# Shaping a minibinder for a Syntrophus antidote protein

The target is the plasmid maintenance system antidote protein of Syntrophus aciditrophicus, or possibly one domain of it. Its binding site spans helices and neighboring loops, where a hydrophobic strip rich in leucine and isoleucine is bordered by polar and charged side chains.

Target sequence: MNQEVDMKDQSLTLTSPGKILYEKYMLPNGLSVSDLARNIDVSPEKINGIIDDRRAISADIALRLGEFFDVSPRMWLELQLDYSITKCSLNSPELSPASMEAVA

Starting binder, 91 residues long: MSKEEIEKYKEKYVDYLLKKEDLTNDEVDILEKYGYALGLVDEPEFIKKVIKKIKKRIKELEKEVKKGDKEAKEYYEDYKVALDMLKELLQ

Predicted structure:
Amino acid sequence: MNQEVDMKDQSLTLTSPGKILYEKYMLPNGLSVSDLARNIDVSPEKINGIIDDRRAISADIALRLGEFFDVSPRMWLELQLDYSITKCSLNSPELSPASMEAVA
Amino acid sequence: MSKEEIEKYKEKYVDYLLKKEDLTNDEVDILEKYGYALGLVDEPEFIKKVIKKIKKRIKELEKEVKKGDKEAKEYYEDYKVALDMLKELLQ
């Protein structure tokens, strides 16, 4: 049985940017936290915070990650934006897509 | 949700946040991200509104920083940098 409960249940939007950074970018390239921190000139603590979902990706870090991994900085910021909005909407039903249909 | 529906939702959510008076750190962070990296570089009125919200949040954080709140200090420092970067977009 396929798990067709799927992207419409927004599982993609519940994946933190830090998890994507770690699993899809750092691990395949054999990069430790120390390696990445050194390469983009930020503290290892900031990288750990992002991976552990304790810290949002700032605009400055998004630019540095974009340059290092050769991807658009927009990708990182959009991942963070989508994740943050999803978390807010799940915690506040009045902010759900249906509730936000009304124009203020 | 479809990709189009998600984009419309993000626009409405950001619009809602711009009208809200008291924002959390997460909400200000959303405005920063939308305005700086996903926002249109040629949208000075939107950038000015985001700057106003960030300035207000920085002022509120100053009180918590004085109390020694370590988390507030990190947000305070990050928003000071973000403010400078957004102001440069208006030049």

Every structure and outcome here is a computed prediction, untested by experiment. Each mutant makes one or two swaps in the parent sequence, meaning the best design so far, and is compared with it.

## Helix 1 and the outlying contacts

The first mutant changes the binder's Tyr9 to Met and Tyr16 to Leu, both in helix 1. Tyr9 nestles among the target's Ile85, Ser96, Pro97 and Met100 and hydrogen bonds to the backbone of Leu95, a residue that Tyr16 also touches. After these swaps, the binder shows a large loss in predicted affinity and has no reliable placement on the target. Neither replacement offers a ring or a hydroxyl, which may explain the loss, though their effects cannot be separated.

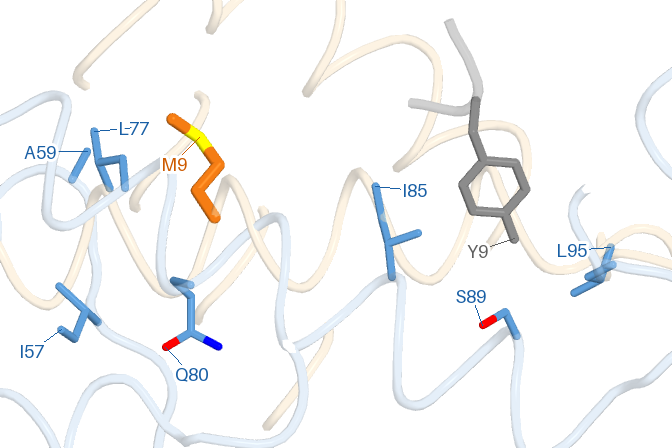
Tyr9 to Met, overlaid on the parent's pose, with the old side chain in gray, the new one in orange and target residues including Ile85, Ser89 and Leu95 in blue. In every panel, a dashed line is a polar contact in that particular model; only those that persist from model to model count as bonds in the text.

The binder is next changed by Glu7 to Asp and Glu74 to Ile. Glu7, in helix 1, has no lasting target contact, while Glu74, in helix 4, forms a salt bridge with the target's Arg55. The predicted result is no net effect, and the parent stays. Ile74 rests against Arg55, so either packing substitutes for the salt bridge or that bridge adds little.

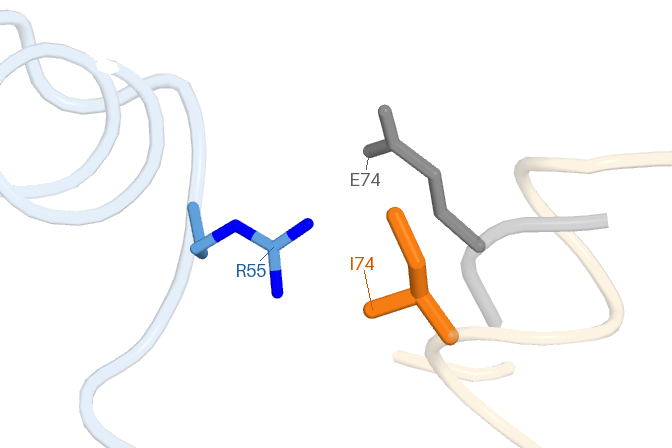
Glu74 to Ile, beside the target's Arg55.

Tyr13 to Asn alters a helix 1 residue that lies against the target's Ile85, Cys88 and Leu95. Engineered into the parent sequence, this swap loosens predicted binding. The mutant cannot be placed with confidence, and a short, polar asparagine probably covers this hydrophobic patch poorly.

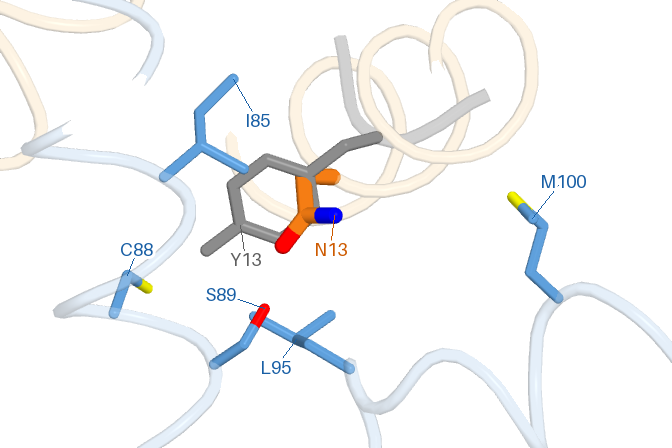
Tyr13 to Asn, with target residues including Ile85, Cys88 and Leu95.

Another mutant pairs Met1 to Tyr with Leu38 to Trp. The binder's Met1 touches the target's Pro97, and Leu38, in helix 2, meets the target's Glu78 and Leu81. Predicted affinity is on a par with the parent's, so neither swap is kept. Tyr1 still touches Pro97 and adds a hydrogen bond to the target backbone at Ala98, while Trp38 keeps Glu78 but loses Leu81. Both positions seem to have room for a ring, although a gain and a loss could be cancelling.

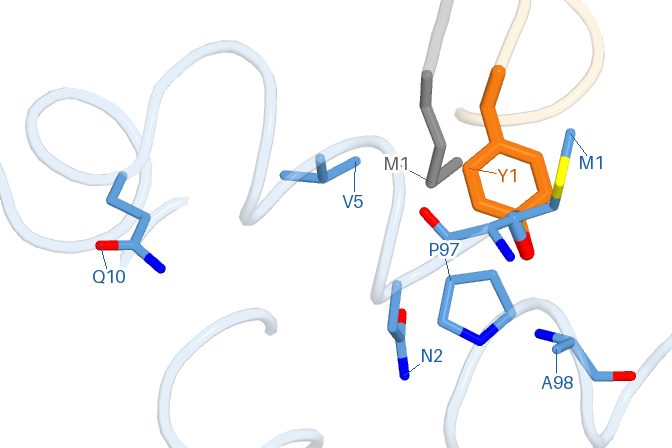
Binder Met1 to Tyr, with target residues including Pro97 and Ala98.

## Helix 2 and its neighbors

Now the binder is changed by Lys33 to Met and Asp78 to Gln. Lys33, in helix 2, lies against the target's Ser58, Leu77 and Leu81 and hydrogen bonds to the backbone of Ile57. Asp78, in helix 4, forms a salt bridge with the target's Arg55. What follows is a large enhancement of predicted binding, and this mutant becomes the parent sequence.

Met33 fits against the target's Leu77, Gln80 and Leu81, and Gln78 trades the salt bridge for contact with the target's Ser58. The binder's Glu32, Tyr36 and Val81 also reach the target's Ala59, Leu63 and Asp60, respectively. Tucking a neutral side chain against leucines plausibly costs less than stripping water from a lysine, but this mutant alone cannot assign the credit.

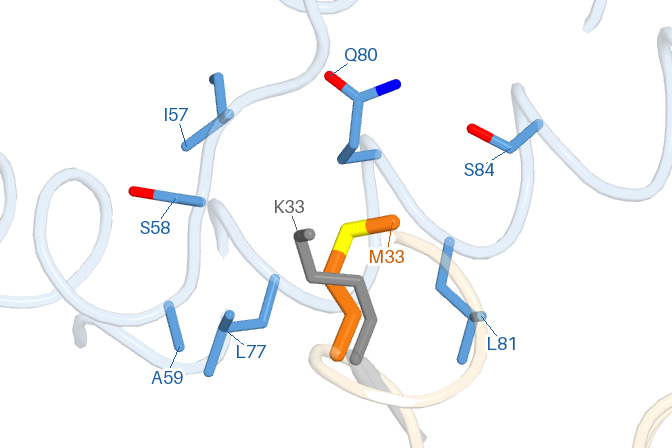
Lys33 to Met, with target residues including Ile57, Leu77, Gln80 and Leu81.

Glu32 to Ala and Met33 to Gln alter adjacent binder residues. Glu32 touches the target's Ala59 and hydrogen bonds to its backbone, while Met33 covers the target's Leu77, Gln80 and Leu81. Built into the new parent, the pair greatly weakens predicted binding, and no dependable bound arrangement emerges. A polar amide may suit the leucines poorly, and alanine may be too short to maintain the hold on Ala59.

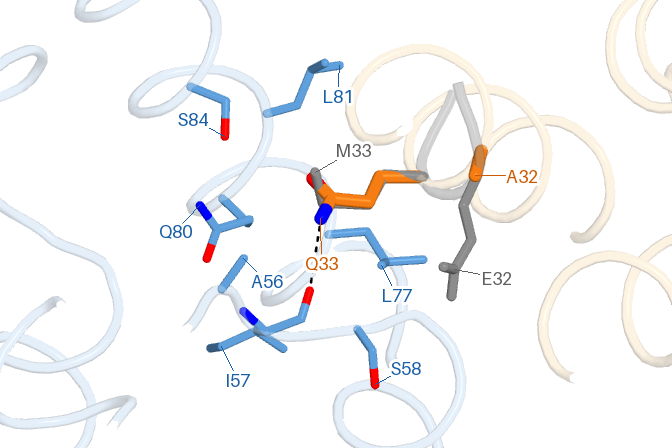
Met33 to Gln and Glu32 to Ala, with target residues including Ser58, Leu77 and Leu81.

Met33 to Lys returns the original residue to the spot facing the target's Leu77, Gln80 and Leu81, leaving the binder's Gln78 in place. After this swap, computed affinity falls far below the parent's. Lys33 recovers its hydrogen bond to the target's Ile57 backbone and touches Gln80 and Leu81, but not Leu77. This isolates position 33 as important to the earlier gain, and suggests that nonpolar packing is worth more here than the hydrogen bond.

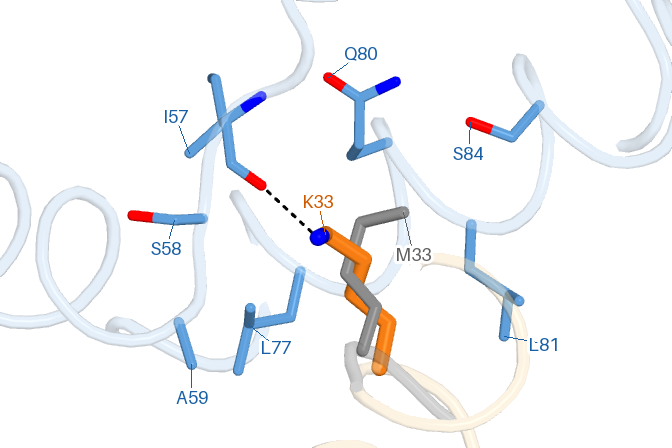
Met33 to Lys, with target residues including Ile57, Leu77, Gln80 and Leu81.

The next swaps are Lys10 to Phe in helix 1 and Ile30 to Arg in helix 2. Lys10 forms a salt bridge with the target's Asp82, Ile30 touches the target's Ser84, and both lean on its Ile85. The predicted consequence is severe impairment, with the binder's position left uncertain. Losing the charge pair could be responsible, as could pushing a long, charged arginine toward Ile85.

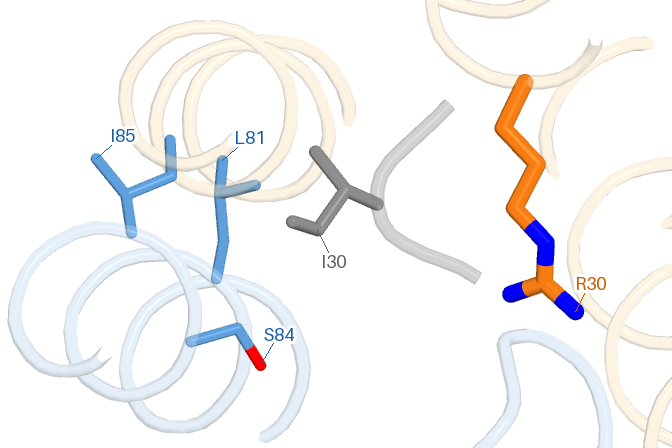
Ile30 to Arg, overlaid on the parent's pose, with the target's Leu81, Ser84 and Ile85.

Glu32 to Leu and Tyr36 to Leu replace helix 2 residues that share the target's Ala59, with Tyr36 also reaching its Leu63. Introduced together, they loosen modelled binding. Leu32 only grazes Ala59 and lacks the backbone hydrogen bond, while Leu36 shifts to the target's Leu77. Hydrophobic character alone seems insufficient here, perhaps because leucine lacks the reach of the original side chains.

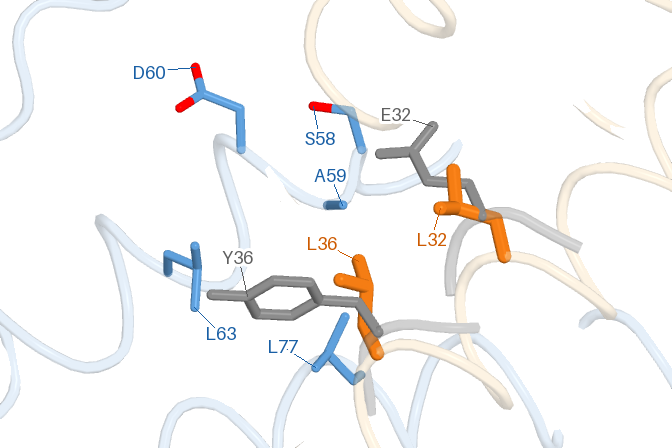
Tyr36 to Leu and Glu32 to Leu, with target residues including Ala59, Leu63 and Leu77.

Glu32 to Tyr changes just the residue that touches and hydrogen bonds to the target's Ala59. After the swap, the binder shows a loss in expected affinity. Tyr32 preserves both interactions, but the binder's Tyr36 leaves the target's Ala59 and Leu63 for Arg74, and the binder's Met1 loses the target's Pro97. A bulky ring at position 32 may disturb its neighbors even while keeping its own contacts.

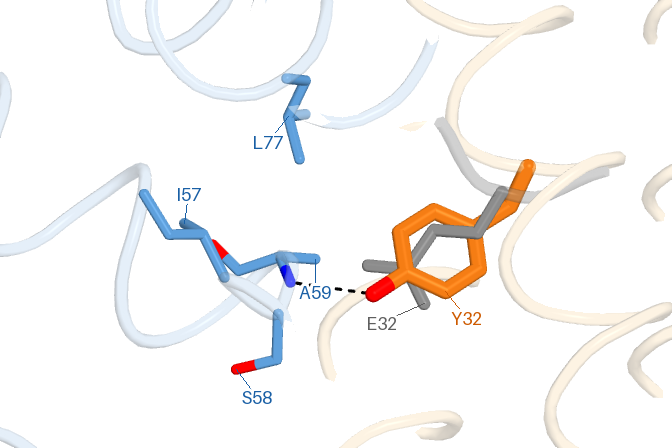
Glu32 to Tyr, with the parent overlaid on the mutant's pose, beside the target's Ile57, Ser58, Ala59 and Leu77.

## Along the target helix from Leu77 to Cys88

The binder is changed by Tyr9 to Glu and Lys10 to Phe. Tyr9 spans the target's Ile85 and the stretch from Leu95 to Met100, while Lys10 pairs with the target's Asp82 and touches Ile85. What follows is a steep drop in predicted binding, with no trustworthy picture of the complex. The mutant puts a charge in a largely nonpolar niche and removes one that had a partner, and either could be costly.

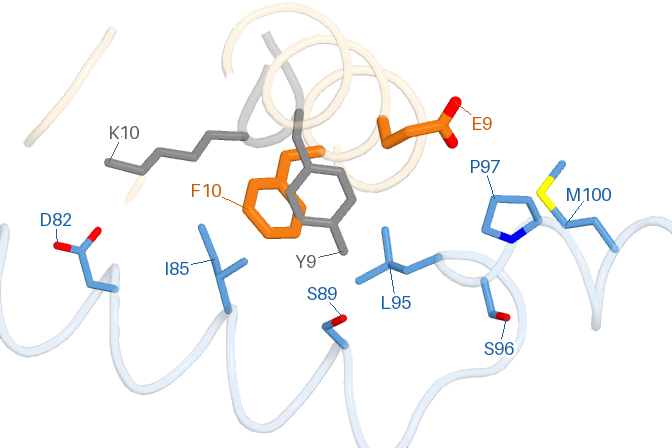
Tyr9 to Glu and Lys10 to Phe, with target residues including Asp82, Ile85, Leu95 and Pro97.

Met33 to Ile puts a branched side chain where the binder's methionine meets the target's Leu77, Gln80 and Leu81. Engineered into the parent sequence, it tightens predicted binding and is carried forward. Ile33 touches the same residues, so the contacts alone do not explain the gain. Isoleucine is less flexible than methionine and may give up less freedom on binding.

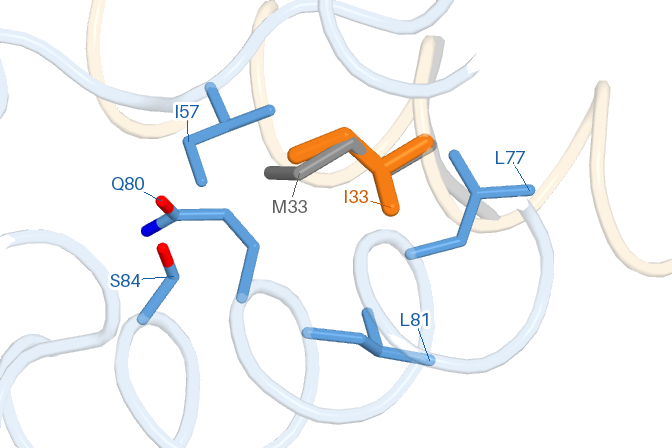
Met33 to Ile, with target residues including Leu77, Gln80 and Leu81.

Lys10 to Tyr and Tyr13 to Ile are made together in this new parent. Lys10 lies across the target's Leu81 and Ile85 while pairing with Asp82, and Tyr13 covers the target's Ile85, Cys88 and Leu95. After both swaps, predicted affinity is far lower, and the binder finds no convincing seat. The missing salt bridge and the smaller side chain at position 13 are both plausible causes.

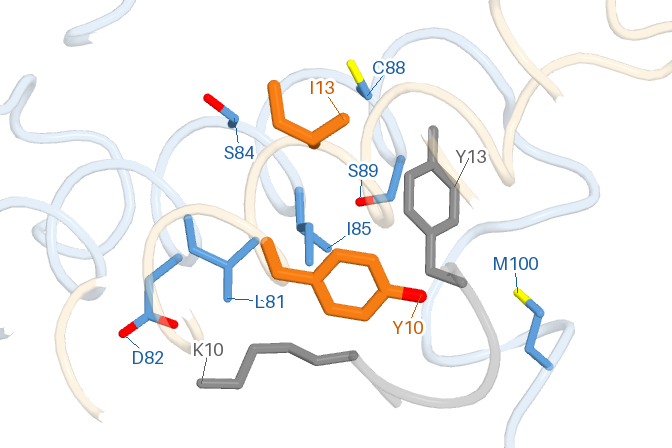
Tyr13 to Ile and Lys10 to Tyr, overlaid on the parent's pose, with target residues including Asp82, Ile85 and Cys88.

Lys10 to Tyr is then made alone, at the same contact with the target's Leu81, Asp82 and Ile85. The computed result is a large impairment, again without a reliable placement. This swap is therefore enough to do the damage. Lysine probably suits the spot because its carbon chain lies on nonpolar residues while its charged tip meets the aspartate, a combination that neither tyrosine nor phenylalanine offers.

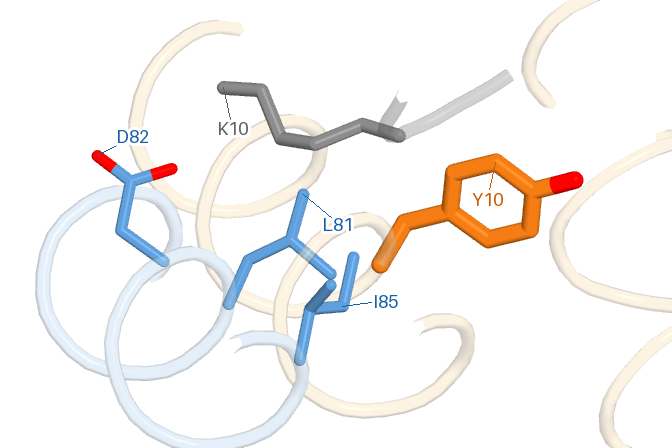
Lys10 to Tyr, overlaid on the parent's pose, with the target's Leu81, Asp82 and Ile85.

## Helix 4 and the patch around the target's Asp60

Glu43 to Asp alters a binder loop residue with no persistent target contact, and its companion, Val81 to Lys, alters a helix 4 residue resting on the target's Asp60. Together they sharply loosen predicted binding, leaving the bound position unclear. Lysine beside aspartate might look attractive, but it may not fit in a space occupied by compact valine. That seems the likelier cause, though the loop swap cannot be excluded.

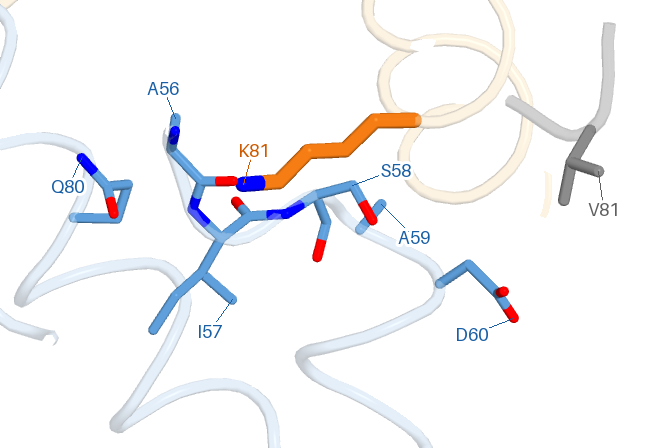
Val81 to Lys, overlaid on the parent's pose, with target residues including Ser58, Ala59 and Asp60.

Met85 to Lys sits one turn further along the binder's helix 4, where methionine touches the target's Ala59, Asp60 and Leu63. After this swap, the binder shows a loss in predicted affinity. Lys85 makes no lasting contact with the target, even with Asp60. Its charged end probably prefers water, leaving the patch less well covered.

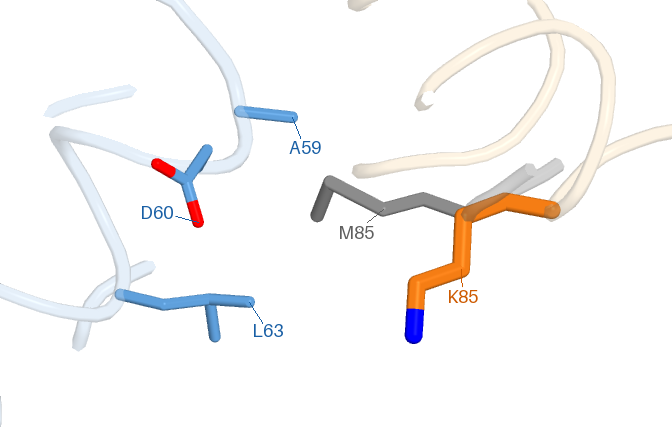
Met85 to Lys, with the target's Ala59, Asp60 and Leu63.

## The whole interface

The best design differs from the start by Lys33 to Ile, reached by way of methionine, and Asp78 to Gln. It is predicted to bind far better than the starting binder, and its interface is modelled with confidence.

Final sequence: MSKEEIEKYKEKYVDYLLKKEDLTNDEVDILEIYGYALGLVDEPEFIKKVIKKIKKRIKELEKEVKKGDKEAKEYYEQYKVALDMLKELLQ

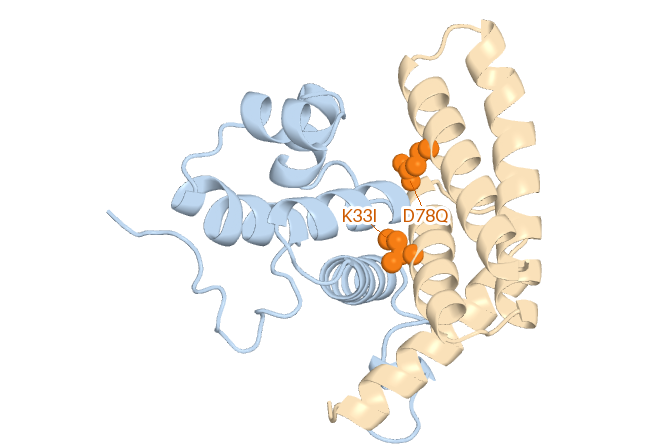
The final complex, with the target in pale blue, the binder in pale orange and the changed side chains, Ile33 and Gln78, as orange spheres.

The predictions favor a nonpolar side chain at binder position 33, facing the target's Leu77, Gln80 and Leu81. Isoleucine does better than methionine, and methionine far better than lysine. Nearby in helix 2, they favor keeping Glu32 and Tyr36 against the target's Ala59, and Ile30 against its Ile85, although positions 30 and 36 were changed only alongside other swaps.

In binder helix 1, the favored arrangement is Lys10 paired with the target's Asp82, flanked by Tyr9 and Tyr13 over its Ile85 and Leu95. Single swaps support Lys10 and Tyr13, while the case for Tyr9 rests on double mutants. In helix 4, Met85 and probably Val81 are best left nonpolar. Gln78 is retained without a demonstrated benefit of its own, and binder positions 1, 7, 38 and 74 appear more forgiving.

On the binder, the predictions argue against rings at positions 10 and 32, a small polar residue at 13, and lysine at 33, 85 or probably 81. Even beside the target's acidic Asp60, they favor snug nonpolar packing over an added positive charge.